The target is cysteine dioxygenase type I from Actinomycetes.

Target sequence: MNSVTDRRETALSAEELTAWTQQYAAEVRAGRHPVHADSQQRWHVRLHADDRADVWLISWTTEQGTELHDHGDSAGAFTVVDGELTESLWTPDGLTDIFRSRGETVVFDRRYVHDVRNHAERTAVSVHVYSPPLTLMHYYEVADGELVRRDSLWTDDPEAAAPRRTADR

Starting minibinder sequence: SEKEEFLEEIFDELGEIAEEFRRIYLEMLKEGVDPKEVKEFHEETTKIMKELTEEYMDLKDKLLKQ

Modelled complex:
């Protein structure tokens, strides 16, 4: 009953989320974490896991991206390590595309709904921190100017695809 | 509705399973289990959760189509 509230009490603050993602990004740039790429699916690896947070390293070959989603009860941050990414962010005025350049850090709360995609030719690399650790993702679509929750998945994997629907089988 | 409440209960049970997998995963890390075994455990449990979620989605589609 109190697990979500307890997790948020020990979760990372926005300042800590920023510091963690920038620290791990620096480690990646220093060559302390191998980076690979896979044109068939977004390459990703978990760099850290504990009761407070998970840290993921993700590479994005050209046109790789996510679906529109949130992170359940988790807040987070990401830092662009190399290359660039386009974020589509849901706002009261609809989806807004934001260019995220190398070195940029984005911090977000649990209500943040976005997708992320690499529209560039070169591979992008980013570090992502989730706190409390990711356990649930909700996937969305925009229909008639409204944000509509499509599906949900219990996962700790930020790159999990939306659940397969019967029609897609 | 009763169907929606039933589906919510099943979805919550999947959440309980995921939480248990997470607890075991963190315990493996704390005990210093071989990283290869930790990775294999995570991959297998992620697969199980995807399969369970797909079964849930199929059930949901069948129940709510009626």
């Amino acid at each position: 009953m109190n697990s979500v509230t307890d997790r948020r009490e020990t979760a990372l603050s926005a300042e800590e989320l920023t510091a963690w993602t920038q620290q791990y990004a620096a480690e990646v740039r220093a060559g302390r974490h191998p980076v690979h790429a896979d044109s068939q699916q977004r390459w990703h690896v978990r760099l850290h896991a504990d009761d407070r947070a998970d840290v993921w390293l993700i590479s994005w070959t050209t046109e790789q991206g996510t679906e529109l989603h949130d992170h359940g009860d988790s807040a987070g941050a990401f830092t662009v390590v190399d290359g660039e990414l386009t974020e589509s962010l849901w706002t009261p005025d609809g989806l807004t595309d934001i260019f995220r350049s190398r070195g940029e850090t984005v911090v977000f709360d649990r209500r943040y709904v976005h997708d992320v995609r690499n529209h560039a030719e070169r591979t992008a690399v980013s570090v992502h921190v989730y706190s409390p650790p990711l356990t649930l993702m909700h996937y969305y679509e925009v229909a008639d100017g409204e944000l509509v929750r499509r599906d949900s998945l219990w996962t700790d994997d930020p790159e999990a695809a939306a659940p397969r629907r019967t029609a897609d089988r | 509705s009763e169907k929606e409440e039933f589906l919510e209960e099943i979805f919550d049970e999947l959440g309980e399973i995921a939480e248990e997998f997470r607890r075991i995963y963190l315990e493996m890390l704390k005990e210093g289990v071989d990283p290869k075994e930790v990775k294999e455990f995570h991959e297998e449990t992620t697969k199980i959760m995807k399969e369970l979620t797909e079964e849930y989605m199929d059930l949901k589609d069948k129940l709510l189509k009626q």

Every structure and effect on binding described here is a computational prediction, plausible but unmeasured.

## Design 1: F11S and L14I

Problem: Is the binder with F11S and L14I stronger or weaker than the starting design, our first baseline?

Solution: Much weaker, by prediction. On the binder's first helix, F11 rests against target L136, S152 and W154 and makes a backbone hydrogen bond to W154. Serine keeps only the W154 packing, and new contacts from I14 and the second helix don't compensate. Losing the large ring is the likely cause, though the changes aren't tested separately.

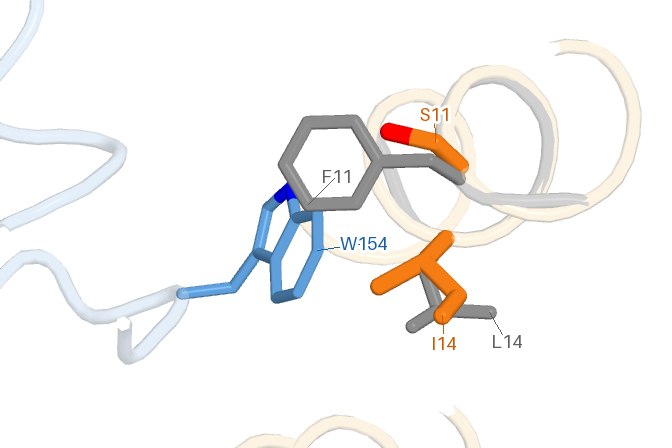
F11S and L14I beside target W154, with the old binder laid onto the new pose, old side chains gray, new ones orange and the target blue. Each close-up shows one of several predicted models, with close polar atoms joined by dashes; the text follows the consensus of the predictions, so the two can differ.

## Design 2: H42E and T53I

Problem: Do H42E and T53I affect how the binder holds the target?

Solution: They seem to: predicted binding weakens sharply, with no reliable bound arrangement. In the baseline's second helix, H42 hydrogen-bonds to target R46 and D156, while T53 lies against target L153 and P163. Glutamate might suit R46, but D156 would probably repel it.

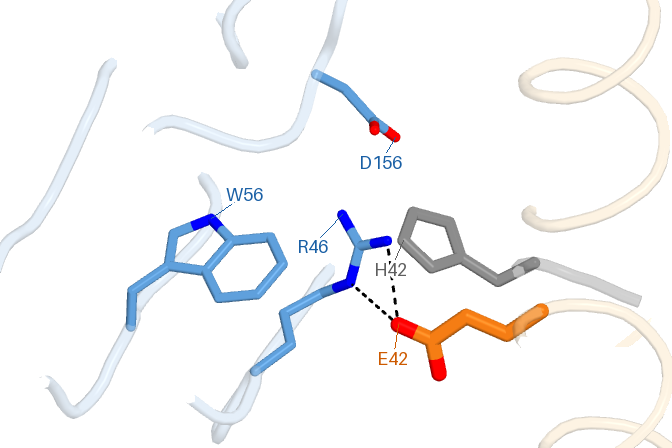
H42E with target R46, W56 and D156.

## Design 3: G15F and L29M

Problem: Do G15F and L29M, both on the first helix, sacrifice binding strength?

Solution: Yes, a great deal of predicted strength is lost. Binder G15 only grazes target W154, whereas phenylalanine presses against it and target R7. Meanwhile, binder F11 loses target S152 and its backbone hydrogen bond, suggesting that the added bulk disturbs the neighboring fit. L29M gives up a faint contact with target A49.

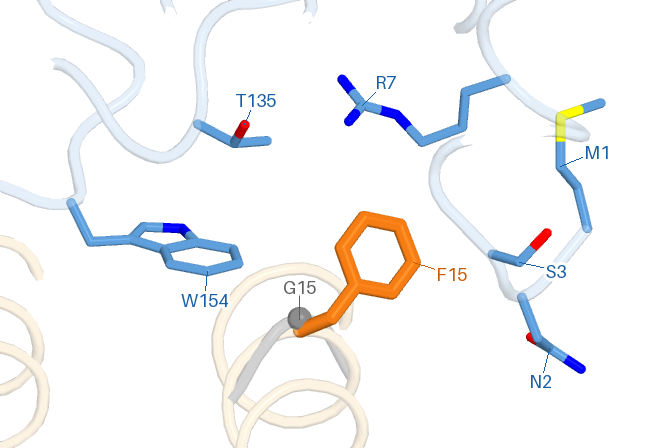
G15F near target R7, T135 and W154, with the old binder laid onto the new pose.

## Design 4: G15I and R22I

Problem: Is G15I with R22I an upgrade over the baseline?

Solution: No, it's a large predicted downgrade, and the binder's placement becomes uncertain. On the first helix, R22 forms a salt bridge with target D54 and a hydrogen bond to the backbone of target D50. An isoleucine side chain can do neither, and the one replacing G15 may also crowd target W154.

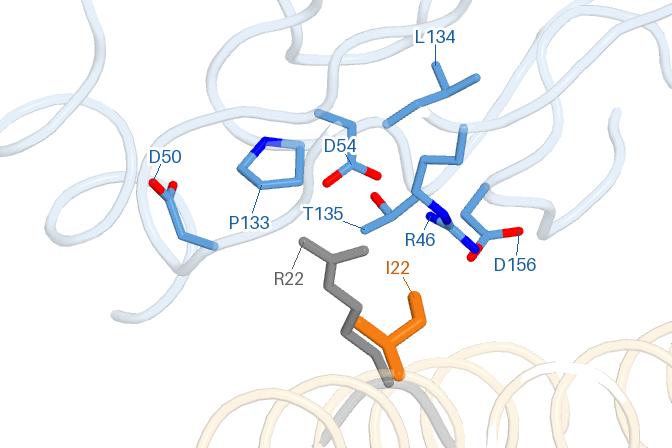
R22I laid onto the earlier design's pose, near target R46, D50, D54 and P133.

## Design 5: Y25R and K30Y

Problem: Do Y25R and K30Y make a stronger or weaker binder?

Solution: Far weaker in the prediction, which finds no convincing complex. The first helix's Y25 lies against target R46 and hydrogen-bonds to it, so arginine here would probably bring two positive charges together. Binder K30 only brushes target D51, and its replacement's role is unclear.

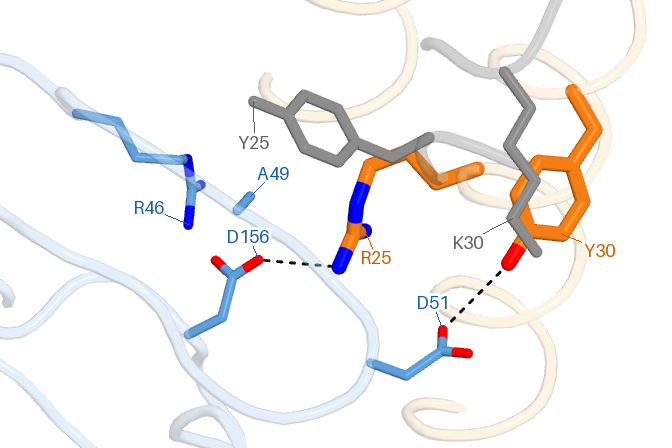
Y25R and K30Y with target R46, A49, D51 and D156.

## Design 6: E19K and R22K

Problem: Do E19K and R22K, on the first helix, alter binding?

Solution: They appear to: predicted binding improves, and this becomes the baseline. Binder E19 hardly reaches target T135, but K19 lies against target W154. K22 gives up arginine's hydrogen bond to target D50, yet forms salt bridges with both target D54 and D156, despite staying near the positive R46. Binder A18 and L29 also settle against target W154 and A49, respectively. Better charge pairing and closer packing may both contribute.

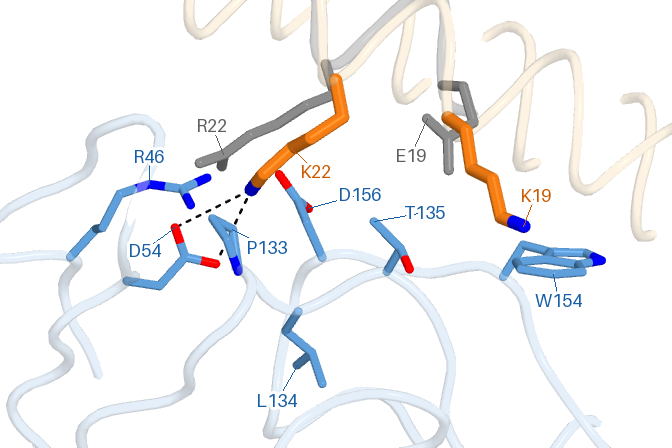
R22K and E19K with target R46, D54, T135, W154 and D156.

## Design 7: E44K and T53N

Problem: Do E44K and T53N, on the second helix, cost binding strength?

Solution: No, predicted strength is preserved, and the baseline stays. Binder N53 keeps threonine's contact with target L153 and adds a hydrogen bond to the backbone of target W154. Losses elsewhere, including binder K60's salt bridge to target D151, may offset that gain. Position 44 makes no lasting contact either way.

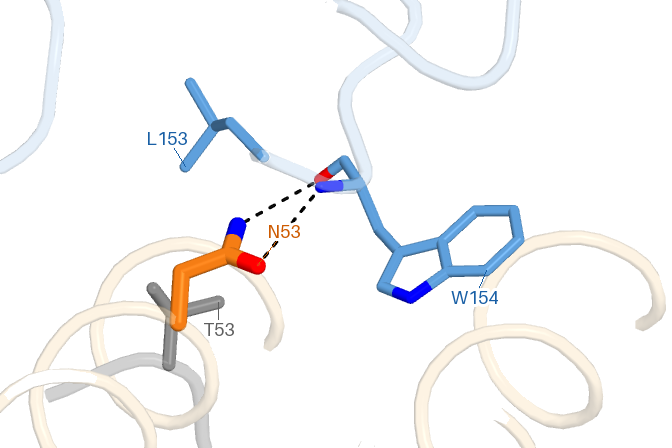
T53N with target L153 and W154.

## Design 8: T53Y and M57Y

Problem: Is T53Y with M57Y a step up for binding?

Solution: No, it's a steep predicted step down, with no dependable placement. On the second helix, T53 meets target L153 and M57 meets target P163. Two tyrosine rings may be too bulky for this stretch, although neither can be blamed alone.

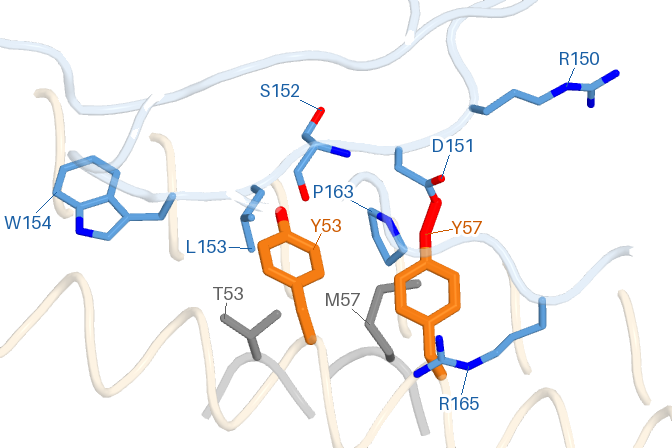
M57Y and T53Y with target S152, L153, W154 and P163.

## Design 9: F11V and M57W

Problem: Is the F11V and M57W variant stronger or weaker than the baseline?

Solution: It's predicted to be much weaker. Binder W57 keeps methionine's contact with target P163 and adds D151, S152 and R165, but V11 retains only target W154. The binder shifts, and its H42 loses the hydrogen bond to target R46. Extra contacts at one position apparently can't make up for a poorer overall fit.

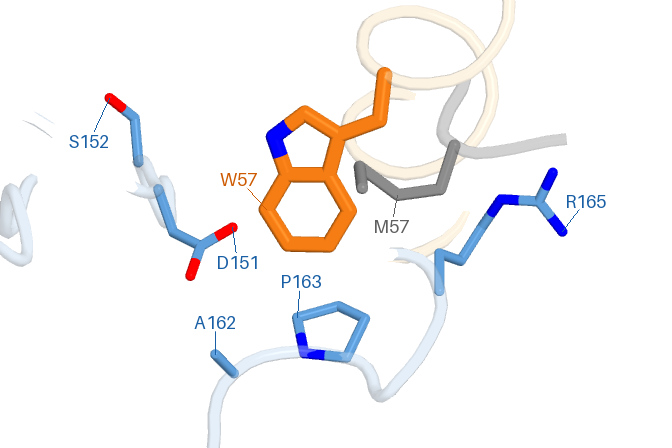
M57W with target D151, S152, P163 and R165.

## Design 10: F11Y and D61E

Problem: Do F11Y and D61E make a difference to binding?

Solution: They seem to: modelled binding falls steeply, leaving no trustworthy bound structure. D61, on the second helix, has no stable target contact, so suspicion falls on F11Y. Tyrosine adds just a hydroxyl, but that polar group may fit badly near target L136 and W154.

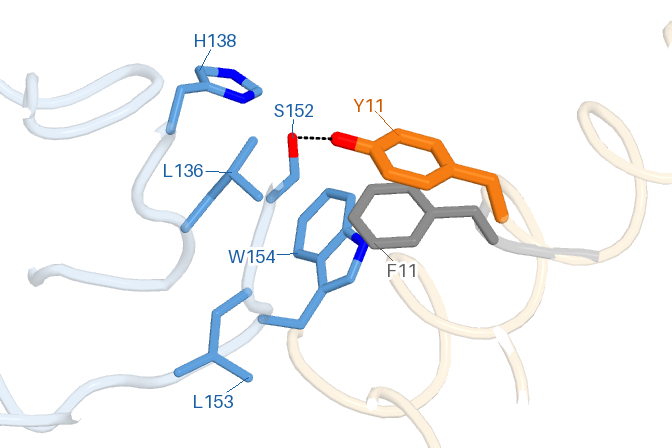
F11Y with target L136, H138, S152, L153 and W154.

## Design 11: G15S and E54R

Problem: Do G15S and E54R give up binding strength?

Solution: Yes, the predicted loss is large. Binder S15 gains a hydrogen bond to target W154, but F11 loses its backbone bond to that residue and K19 no longer rests on it. The binder's position 54 has no steady contact before or after. As with phenylalanine and isoleucine, there may be too little room for a side chain at 15.

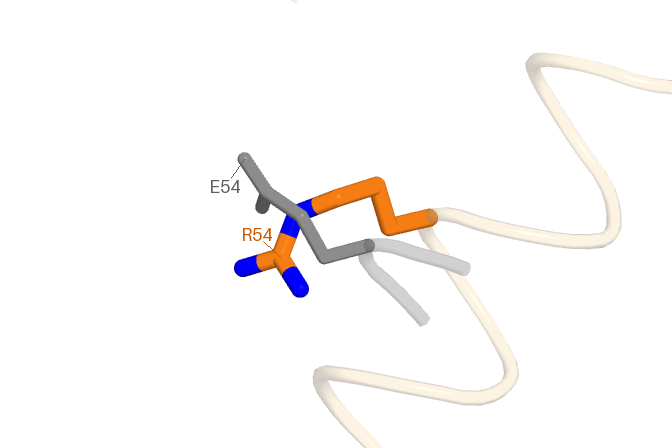
The binder's E54R, with no target residue close enough to draw.

## Design 12: K22P and L26D

Problem: Is K22P with L26D an upgrade?

Solution: No, it's a severe predicted downgrade, and the binder finds no clear seat. Proline removes the charge that pairs with target D54 and D156, and may distort the first helix. Binder L26 lies against target A49, D50 and P133, where aspartate would put a negative charge beside an acidic patch.

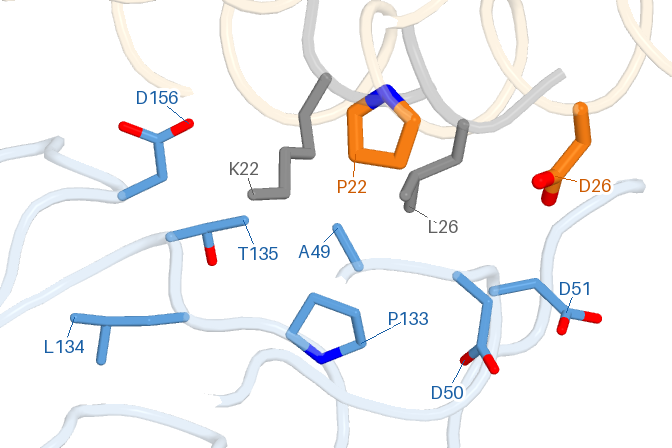
K22P and L26D with target A49, D50, D51, P133 and D156.

## Design 13: D12E and Y25W

Problem: Do D12E and Y25W, on the first helix, strengthen or weaken binding?

Solution: They strengthen predicted binding, and both join the baseline. In the outgoing baseline, Y25 only skims target R46 and A49, while the larger tryptophan packs against both. A broad aromatic face suits arginine's flat, charged tip, making Y25W the likelier contributor. Binder E12 gains only a glancing contact with target W154, though its effect isn't isolated.

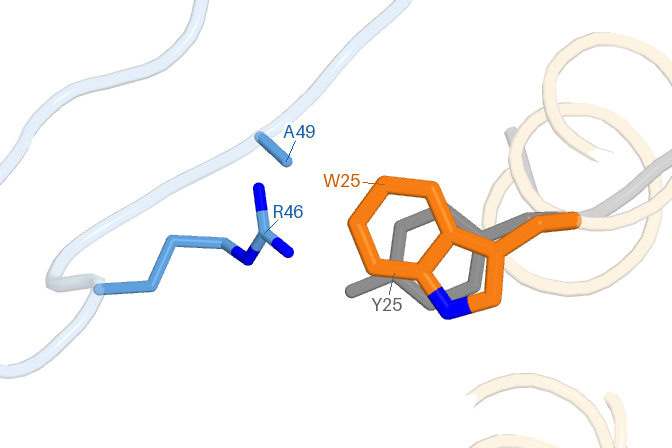
Y25W with target R46 and A49.

## Design 14: K22R and K50N

Problem: Do K22R and K50N influence binding?

Solution: They appear to: predicted binding weakens. Binder R22 regains the hydrogen bond to target D50's backbone but loses the salt bridge to target D156, and binder A18 slips off target W154. The binder's position 50 makes no steady contact, which points toward lysine being the better fit at 22.

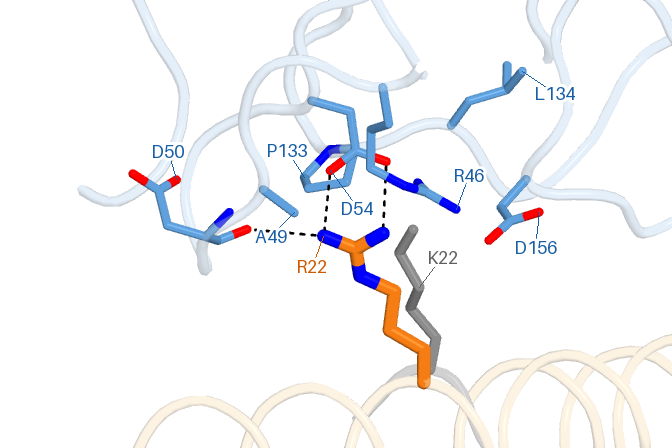
K22R with target R46, D50, D54, P133 and D156.

## Design 15: D58Q and K65D

Problem: Do D58Q and K65D sacrifice any strength?

Solution: No, computed strength is about the same, and neither is kept. Both sit late in the second helix. D58Q loses a marginal contact with target T166, and position 65 has no regular partner with either charge, so little seems to be at stake.

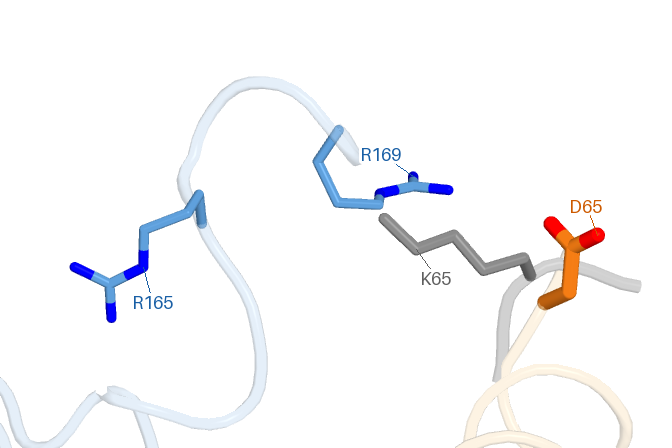
K65D with target R165 and R169.

## Design 16: K22R and K30R

Problem: Is K22R with K30R an improvement on the baseline?

Solution: No, it's a predicted downgrade. Binder R30 turns a faint contact with target D51 into a salt bridge, but R22 again lacks the one to target D156. Two setbacks sharing K22R support the idea that reaching both target D54 and D156 matters.

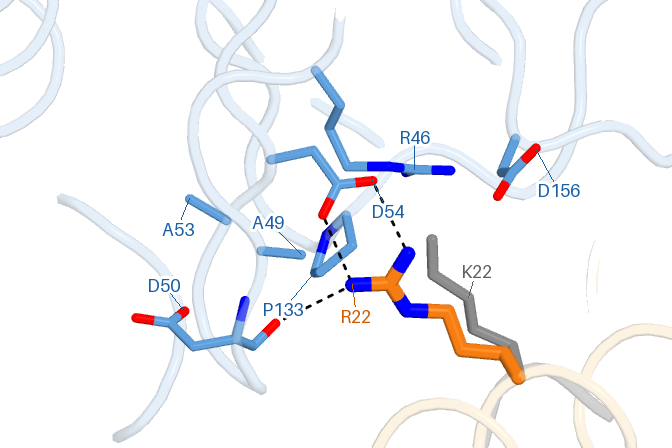
K22R among target R46, D50, D54, P133 and D156.

## Design 17: E54D and K65F

Problem: Is the binder stronger or weaker with E54D and K65F?

Solution: Neither, it's predicted to be about on par, so the baseline stands. Shortening the binder's E54 removes a slight contact with target R164, while F65 just reaches target R165. Both second-helix positions appear peripheral.

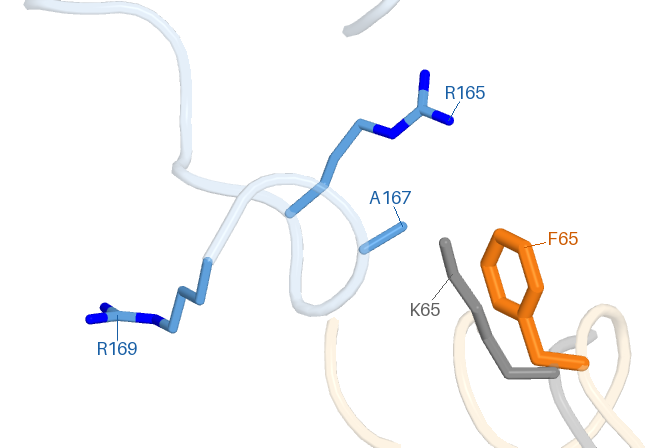
K65F with target R165, A167 and R169.

## Design 18: F11Y and K65W

Problem: Do F11Y and K65W affect binding?

Solution: They seem to: expected binding weakens greatly. Binder Y11 hydrogen-bonds to target S152 but loses the packing against target L136 and the backbone bond to target W154. Binder K19 also leaves W154, for target T135 and D73. With W65 making no stable contact, tyrosine's hydroxyl is again the likely problem.

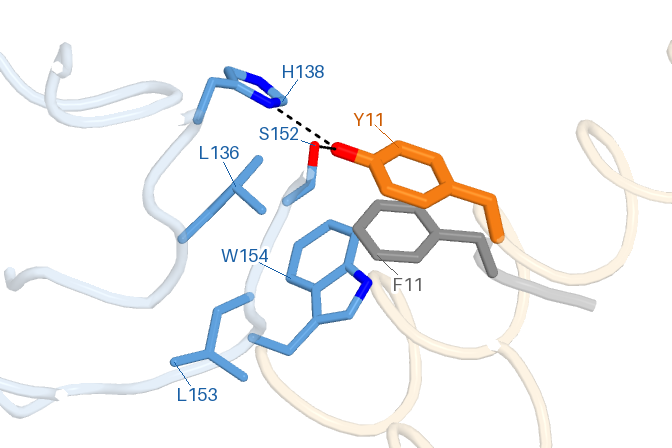
F11Y beside target L136, H138, S152 and W154.

## What this target wants

The best binder is design 13, which carries D12E, E19K, R22K and Y25W and is predicted to bind far better than the start.

Final sequence: SEKEEFLEEIFEELGEIAKEFKRIWLEMLKEGVDPKEVKEFHEETTKIMKELTEEYMDLKDKLLKQ

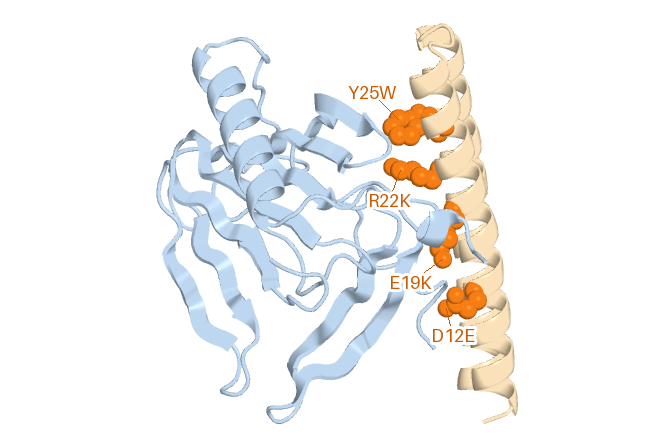
The final complex, with the target pale blue, the binder pale orange and side chains that differ from the start as orange spheres.

The predictions favor a close fit around target W154, built from binder F11, A18 and K19, with glycine leaving room at 15. They prefer lysine at 22, pairing with target D54 and D156, and tryptophan at 25, against target R46 and A49. Leucines at 26 and 29 extend that packing. On the second helix, H42 hydrogen-bonds to target R46 and D156, a small polar residue at 53 meets target L153, and M57 covers target P163.

They disfavor replacing binder F11, even with tyrosine, or adding a side chain at 15. Designs also fare poorly with isoleucine or proline at 22, arginine at 25, an acid at 26 or 42, or large rings at 53 and 57. The changes tried at 44 and 58, and aspartate or phenylalanine at 65, seem to matter little. Because every design pairs two changes, these single-position preferences remain inferences.